# Fitting an antibody to a mixed acidic and nonpolar surface

A site that mixes carboxylates with nonpolar side chains poses a chemical problem: a binder must cover the hydrocarbon without stripping charged groups of water and leaving them unpaired. The target here, an HTH cro/C1-type domain-containing protein from Clostridium, presents such a surface to an antibody Fv. All structures and outcomes are computational predictions, and none comes from an assay.

Target sequence: MNDLECSEFCKIIKCMKKTLWLWEFDRIIPHPNSIKKICDNFNVKLEYFDYYYKWYFSDYEKAFLKWKNKNNFSYEECALILNTYASTLSSFVHKKYKPSYEFYMKLKENGIIQN

Starting antibody: VH: EVQLQQSGPELVKPGASVKMSCKASGYTFTKYNMHWVKQKPGQGLEWIGYIIPVRGYTKYNEKFKGKATLTSDKSSSTAYMELSSLTSEDSAVYYCARNHTFDYWGQGTLVTVSA VL: DIVMTQSPATLSVTPGDRVSLSCRASQSVYSSLHWYRQKSHESPRLLIKYASTLESGIPSRFSGSGSGSDFTLSINSVEPEDVGVYYCQNTFSFPYTFGSGTKLEIK

Backbone model:
Amino acid sequence: MNDLECSEFCKIIKCMKKTLWLWEFDRIIPHPNSIKKICDNFNVKLEYFDYYYKWYFSDYEKAFLKWKNKNNFSYEECALILNTYASTLSSFVHKKYKPSYEFYMKLKENGIIQN
Amino acid sequence: EVQLQQSGPELVKPGASVKMSCKASGYTFTKYNMHWVKQKPGQGLEWIGYIIPVRGYTKYNEKFKGKATLTSDKSSSTAYMELSSLTSEDSAVYYCARNHTFDYWGQGTLVTVSA
Amino acid sequence: DIVMTQSPATLSVTPGDRVSLSCRASQSVYSSLHWYRQKSHESPRLLIKYASTLESGIPSRFSGSGSGSDFTLSINSVEPEDVGVYYCQNTFSFPYTFGSGTKLEIK
Repeated sequence: MNDLECSEFCKIIKCMKKTLWLWEFDRIIPHPNSIKKICDNFNVKLEYFDYYYKWYFSDYEKAFLKWKNKNNFSYEECALILNTYASTLSSFVHKKYKPSYEFYMKLKENGIIQN
Repeated sequence: EVQLQQSGPELVKPGASVKMSCKASGYTFTKYNMHWVKQKPGQGLEWIGYIIPVRGYTKYNEKFKGKATLTSDKSSSTAYMELSSLTSEDSAVYYCARNHTFDYWGQGTLVTVSA
Repeated sequence: DIVMTQSPATLSVTPGDRVSLSCRASQSVYSSLHWYRQKSHESPRLLIKYASTLESGIPSRFSGSGSGSDFTLSINSVEPEDVGVYYCQNTFSFPYTFGSGTKLEIK
């Protein structure tokens, strides 16, 4: 029986991923900085936990801008599609604030971000 | 005063199509999404989709793709929904509602599909 | 699809009672949760938006609380005009989904 493919280290990482799933169900999602610390300490890719974390630490505005430009939408039109304000989107693009998981899901649900 | 005035009741035969209207007044029609909701007699509410009138961008509940077609006319501040290939399962009251919070609703359009 | 589960299905009360209506989402909807009342033969009316924000023109006896997946609509002192069916709605992700409703009636 080859259950030994998962090292003690891998078992810890799987347990952390299951805990993350329970946090999402319980309306708690770990802050990206905390996930990054775990990933750095255990040499695990951010997307193992959720693609949101990989996206959060990337040039996250690029997918939105590509979608906006492809469709020739104004910021006002984007705001209607995403149920937000044009000023919030402008602040997002200029990295005035870090994006929340809720905002990431709005982009994903509208096909702007693909895993 | 925001008002959504819907077209009157429809009695139609199976296999036919029906197009109903939702005329908006008291606000800038192009600033808000218009949603459509189905309610079968004595039953709950089911979201069909929305349209953004400024460009005619639509989003559909997958269940209603091919059944419902959403359009709008900016010059008359009117949103439309067409239901095709009608069956008895389409007999319901259909509402229009403004914004993602559904803050204003039309009075409903009763559609009865009868042989 | 996010399933919105409301309980109880029917609530029979006496005017003046404090009541609580439950809405539970099958996964987190954060605060993108709204409450409506539908009186007999009427269209629904928005009561509470974004889980806890009272809509303009709605009496202050109505309040909402909760976030994530567990939400409550409270009526501090029920009045006879509050009879109707109460629906919660997810607007966090597509498709937008409604709960099955709680019917509030007077004994």

Numbering is sequential along each chain. Antibody residues are marked heavy or light; the others are the target's.

Initially, heavy Ile52 lies against Leu80 and Ile81, heavy Val54 against Glu77, and heavy Tyr57 against Phe73 and Ile81. Heavy Arg55 pairs with Glu77. Light Tyr30, Ser32, Phe92 and Ser93 meet the helical surface from Tyr101 to Glu109. Each step modifies the baseline, the best design so far.

## Step 1

Serine in place of heavy His100, with tyrosine in place of light Phe94, leaves the antibody a stronger predicted binder. The serine trades histidine's hydrogen bond to the Leu80 backbone for one to Asn83, and the tyrosine bonds to the Ile81 backbone. Light Tyr96 also gains a bond to Asn83, perhaps because serine leaves room, while light Ser32 loses its bond to Glu102. Both changes are kept.

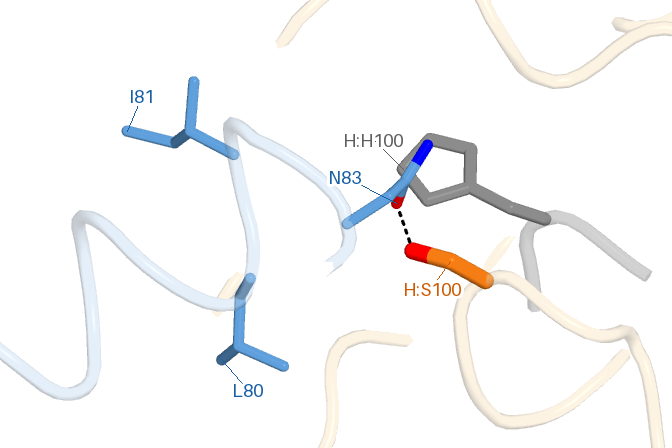
Serine in place of heavy His100 beside Leu80, Ile81 and Asn83, with the old side chain gray, the new orange and target residues blue. These views use one predicted model apiece and draw its polar contacts as dashes; the text goes by what most predictions agree on, which may be fewer bonds.

## Step 2

If lysine in place of heavy Arg55 and asparagine in place of light Tyr30 are introduced, binding is expected to weaken greatly. In the baseline, the arginine engages Glu77 and the Asn72 backbone, and the tyrosine rests on Glu102. The variant cannot be placed reliably, so its contacts offer no explanation.

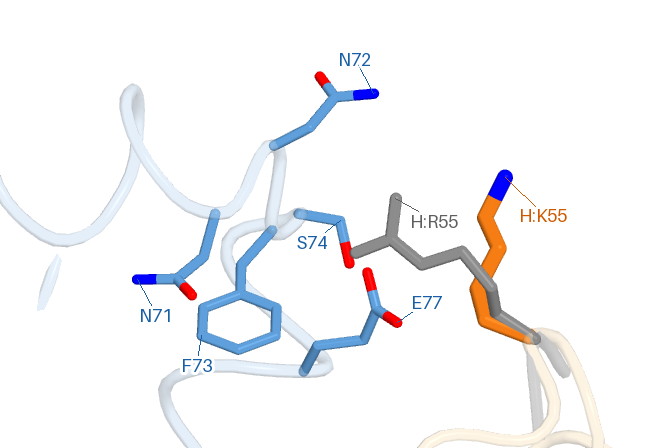
Lysine in place of heavy Arg55, overlaid on the earlier pose near Asn72 and Glu77.

## Step 3

With lysine in place of heavy Arg55 and serine in place of light Tyr30, predicted engagement is poorer than the baseline's. Lysine preserves arginine's polar interactions, while serine replaces ring packing on Glu102 with a hydrogen bond. Light Phe92 loses Lys106 and light Tyr96 loses Asn83, which a new bond from light Tyr94 to Asn110 apparently cannot offset.

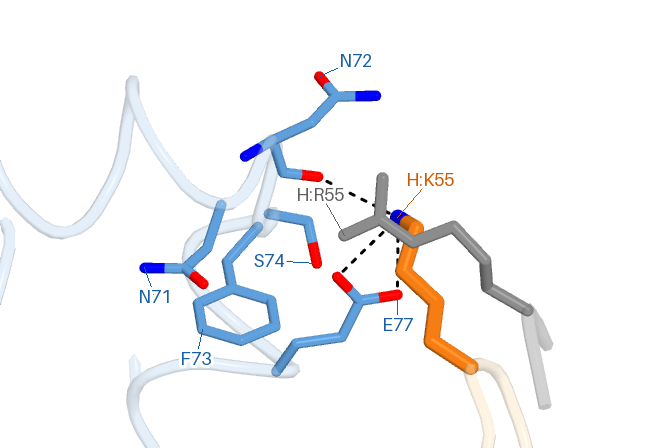
Lysine in place of heavy Arg55, with Asn72, Phe73 and Glu77.

## Step 4

Glutamine in place of heavy Arg55, with phenylalanine in place of heavy Tyr57, gives a much looser predicted complex. No trustworthy structure emerges. Neutral glutamine cannot reproduce the salt bridge to Glu77, a plausible cost, although the ring that covered Phe73 and Ile81 also changes.

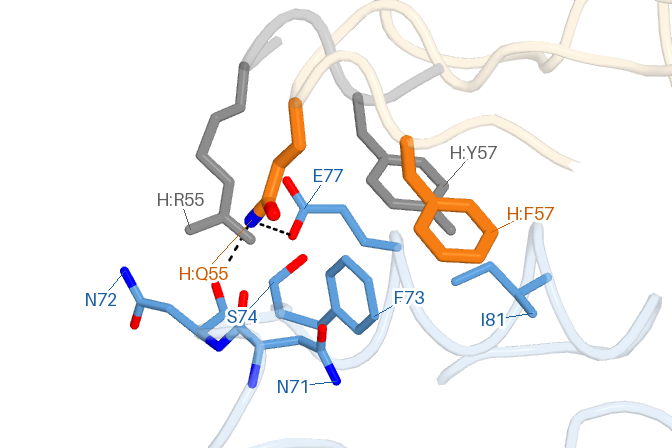
Glutamine and phenylalanine in place of heavy Arg55 and Tyr57, near Phe73, Glu77 and Ile81.

## Step 5

Asparagine in place of light Tyr50, with tyrosine in place of light Phe92, is predicted to leave the antibody less able to bind. Light position 50 gives up a marginal contact with Asn83, and the ring at light 92 keeps Met105 but shifts from Lys106 to Glu102. Heavy Ser100, light Thr91 and light Tyr96 all lose hydrogen bonds to Asn83, which may explain the decline.

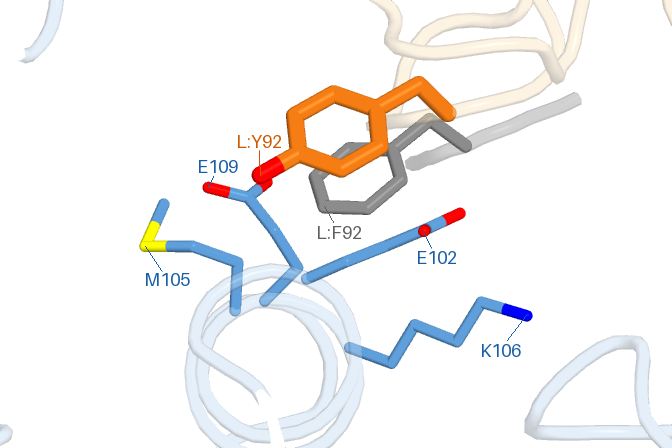
Tyrosine in place of light Phe92, with Glu102, Met105 and Lys106.

## Step 6

Valine in place of heavy Asn33 and phenylalanine in place of heavy Tyr57 make a weaker modelled binder. Valine, like asparagine, only grazes Leu80, and the ring still covers Phe73 and Ile81. These contacts explain little; the visible losses are hydrogen bonds elsewhere, from light Tyr96 to Asn83 and from the light Ser67 backbone to Arg27.

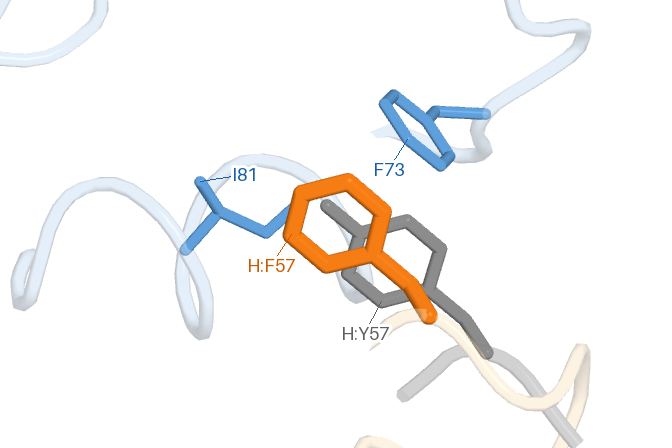
Phenylalanine in place of heavy Tyr57, beside Phe73 and Ile81.

## Step 7

If the antibody carries leucine in place of both heavy Arg55 and light Tyr94, computed binding weakens sharply. Its placement is uncertain, but leucine side chains can supply neither the arginine's links to Glu77 and Asn72 nor the tyrosine's hydrogen bond to the Ile81 backbone.

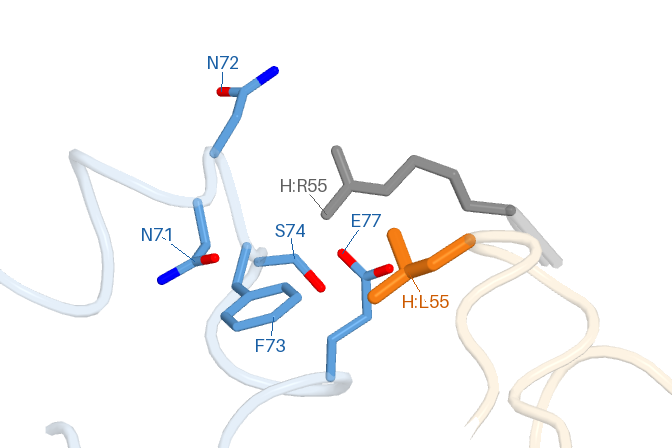
Leucine in place of heavy Arg55, overlaid on the earlier pose near Asn72 and Glu77.

## Step 8

With lysine in place of heavy Arg55 and phenylalanine in place of light Tyr30, predicted engagement is better than the baseline's. Lysine retains the Glu77 salt bridge and the Asn72 backbone bond, while the ring extends its packing from Glu102 to Tyr101 and Met105. Light Ser93 gains a bond to Glu109, and light Tyr94 releases Ile81.

Steps 2 and 3 contain the same lysine, so the advantage over those variants belongs to light position 30, where a wholly nonpolar ring probably fits best. Both changes enter the baseline.

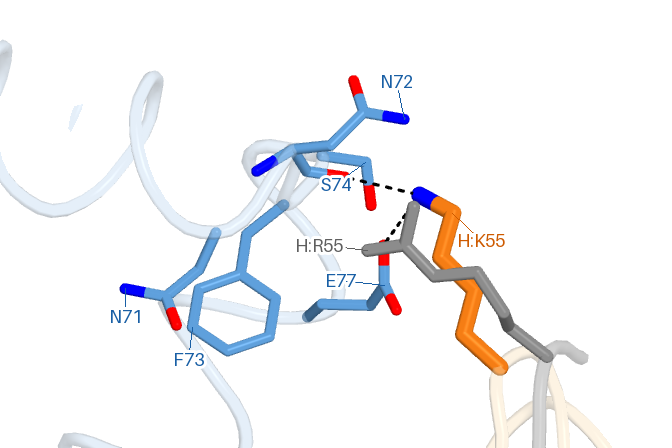
Lysine in place of heavy Arg55, beside Asn72, Ser74 and Glu77.

## Step 9

Leucine in place of light Phe92, with tryptophan in place of light Tyr94, yields a far looser modelled complex. Leucine touches Glu102 and Met105 but loses Lys106 and Glu109. Tryptophan leans on Glu109 without tyrosine's hydrogen bond to Asn110. Light Phe30 and Ser93 also lose contacts, suggesting a disturbed fit along the helix.

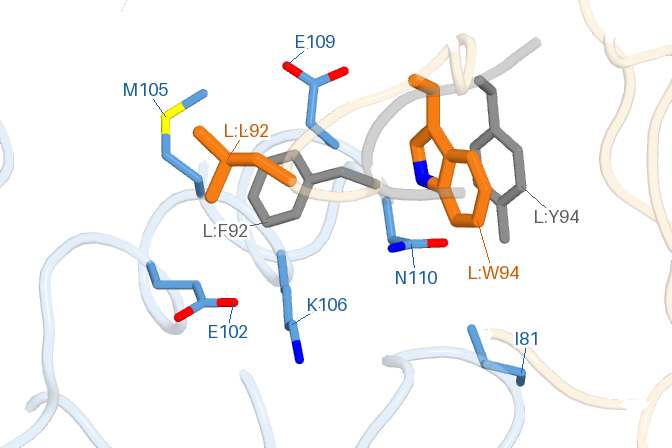
Leucine and tryptophan in place of light Phe92 and Tyr94, near Met105, Glu109 and Asn110.

## Step 10

Histidine in place of heavy Ser100, with serine in place of light Phe30, is expected to leave the antibody much less able to bind. Histidine still bonds to Asn83, but serine exchanges broad ring packing for a hydrogen bond to Glu102, and light Phe92 slips off Lys106 and Glu109. New hydrogen bonds elsewhere seem a poor substitute for that coverage.

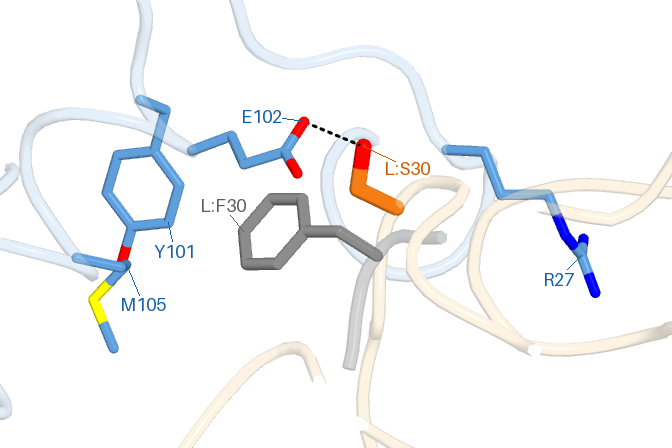
Serine in place of light Phe30, with Tyr101, Glu102 and Met105.

## Step 11

Phenylalanine in place of heavy Lys31 and arginine in place of light Phe92 leave a far weaker predicted binder. The original lysine only brushes Leu80, whereas the original ring covers Met105, Lys106 and Glu109. A positive charge beside Met105 and Lys106 may be unfavorable, but without a dependable structure this remains conjecture.

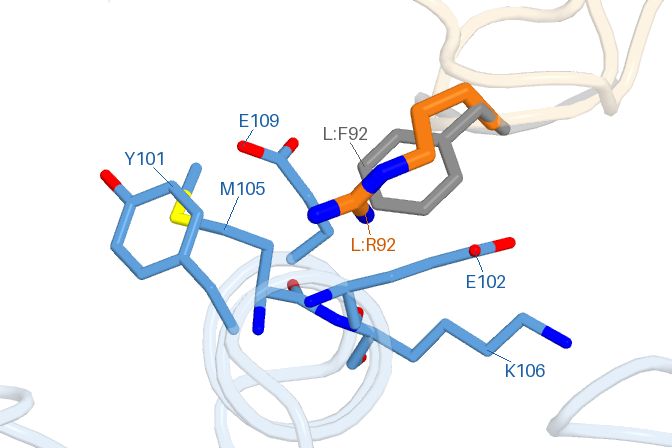
Arginine in place of light Phe92, overlaid on the earlier pose near Met105 and Lys106.

## Step 12

If isoleucine in place of heavy Val54 and histidine in place of light Ser93 are introduced, binding is predicted to improve. Each keeps its predecessor's role: isoleucine lies against Glu77, and histidine touches and bonds to Glu109. The light Tyr94 backbone gains a bond to Glu109, light Phe92 exchanges Glu109 for Glu102, and heavy Ser100 settles against Asn83. The larger side chains may fill the interface better, though their contributions cannot be separated. Both are carried forward.

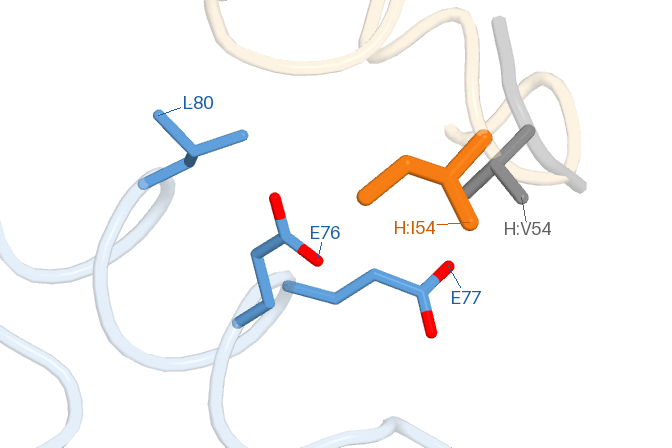
Isoleucine in place of heavy Val54, with Glu76, Glu77 and Leu80.

## Step 13

With histidine in place of heavy Ser100 and serine in place of light Phe92, modelled engagement falls below the baseline's. Histidine stays against Asn83, although the light Thr91 backbone loses its bond there. Serine merely skims Glu109, presumably being too short to span Glu102, Met105 and Lys106 as the ring does.

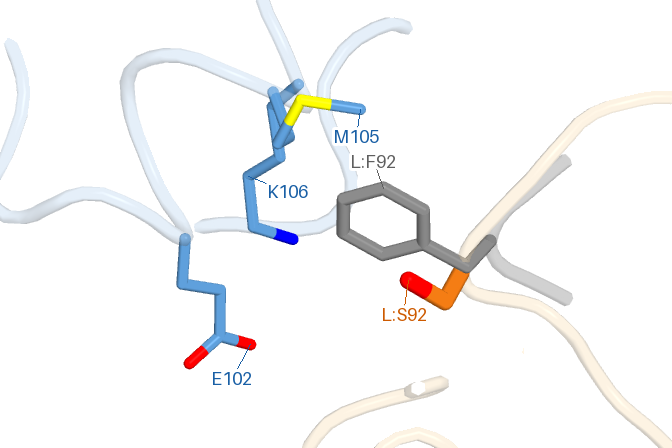
Serine in place of light Phe92, beside Glu102, Met105 and Lys106.

## Step 14

Glutamate in place of light Ser28, with tyrosine in place of light Phe92, gives much looser computed binding. Glutamate forms a salt bridge to Arg27 from a previously unengaged position, and tyrosine keeps the ring's packing while bonding to the Glu102 backbone. Heavy Ser100 loses its packing on Asn83, but the contacts do not explain so large a decline.

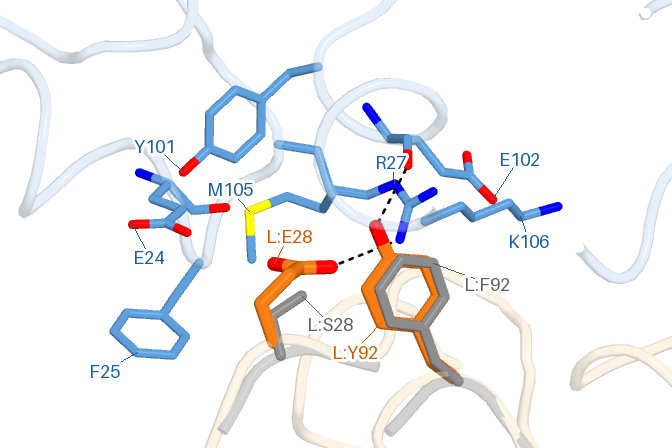
Glutamate and tyrosine in place of light Ser28 and Phe92, near Arg27, Glu102 and Met105.

## Step 15

Methionine in place of heavy Tyr50, with glycine in place of heavy Ser100, is predicted to leave the antibody less able to bind. Methionine loses tyrosine's faint contact with Ile81, and glycine scarcely reaches Asn83, against which serine packs. Thinner coverage of this region is a plausible cause.

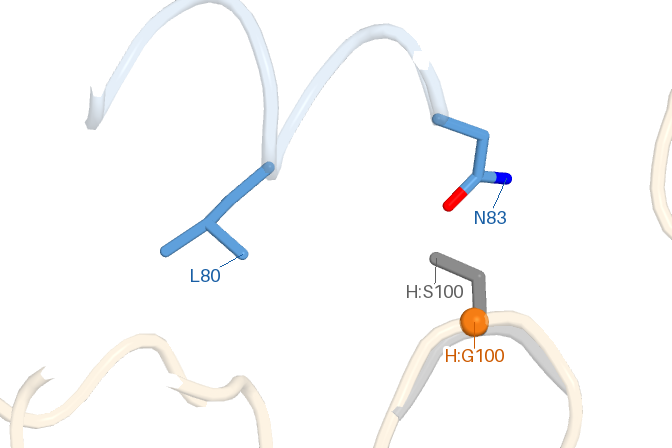
Glycine in place of heavy Ser100, with Leu80 and Asn83.

## Step 16

Arginine in place of heavy Lys55 and glycine in place of light Phe30 make a much weaker predicted binder. Arginine reproduces lysine's contacts, whereas glycine abandons Tyr101, Glu102 and Met105. The missing ring is the likelier cause, although the changes are not tested separately.

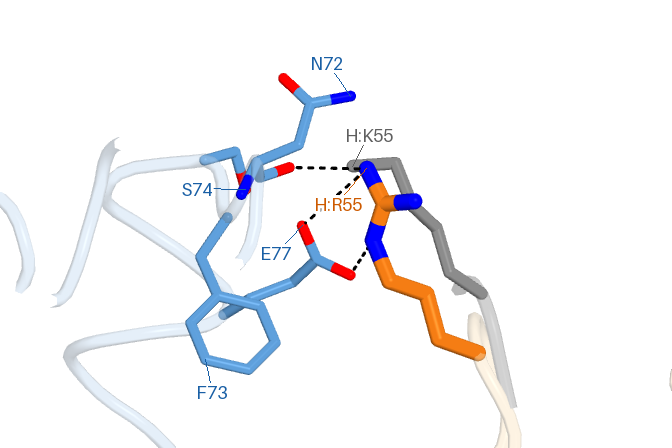
Arginine in place of heavy Lys55, beside Asn72 and Glu77.

## The resulting design

The best design is that of step 12, predicted to bind far better than the start. It carries heavy Ile54, Lys55 and Ser100 with light Phe30, His93 and Tyr94.

Final antibody: VH: EVQLQQSGPELVKPGASVKMSCKASGYTFTKYNMHWVKQKPGQGLEWIGYIIPIKGYTKYNEKFKGKATLTSDKSSSTAYMELSSLTSEDSAVYYCARNSTFDYWGQGTLVTVSA VL: DIVMTQSPATLSVTPGDRVSLSCRASQSVFSSLHWYRQKSHESPRLLIKYASTLESGIPSRFSGSGSGSDFTLSINSVEPEDVGVYYCQNTFHYPYTFGSGTKLEIK

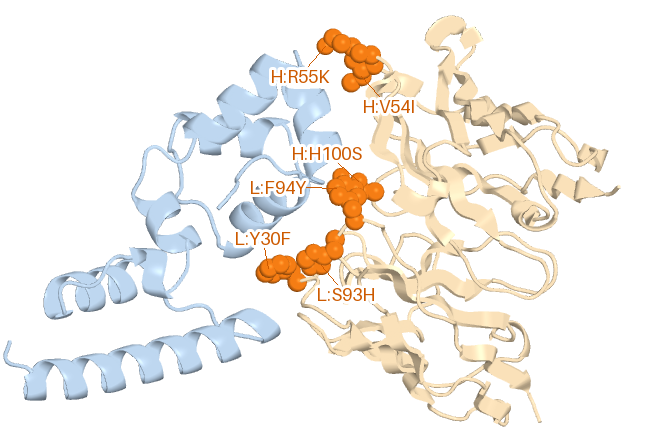
The final complex, with the target pale blue, the antibody pale orange and side chains that differ from the start as orange spheres.

Because the changes come in pairs, most preferences at single positions are inferences. The predictions favor phenylalanine at light 30 and 92, together covering Tyr101, Glu102, Met105 and Lys106. Beside them, light His93 and Tyr94 combine packing with hydrogen bonds to Glu109 and Asn110. Asn83 appears best served by a small polar serine at heavy 100, supported by light Tyr96 and the light Thr91 backbone.

At heavy 55, the predictions favor a positive side chain, lysine or arginine, that reaches Glu77 and the Asn72 backbone. Around it, heavy Ile52, Ile54 and Tyr57 supply packing against Phe73, Glu77, Leu80 and Ile81. The predictions argue against neutralizing that charge, disrupting the bonds to Asn83, or making either light-chain phenylalanine smaller or more polar, even in exchange for a new hydrogen bond.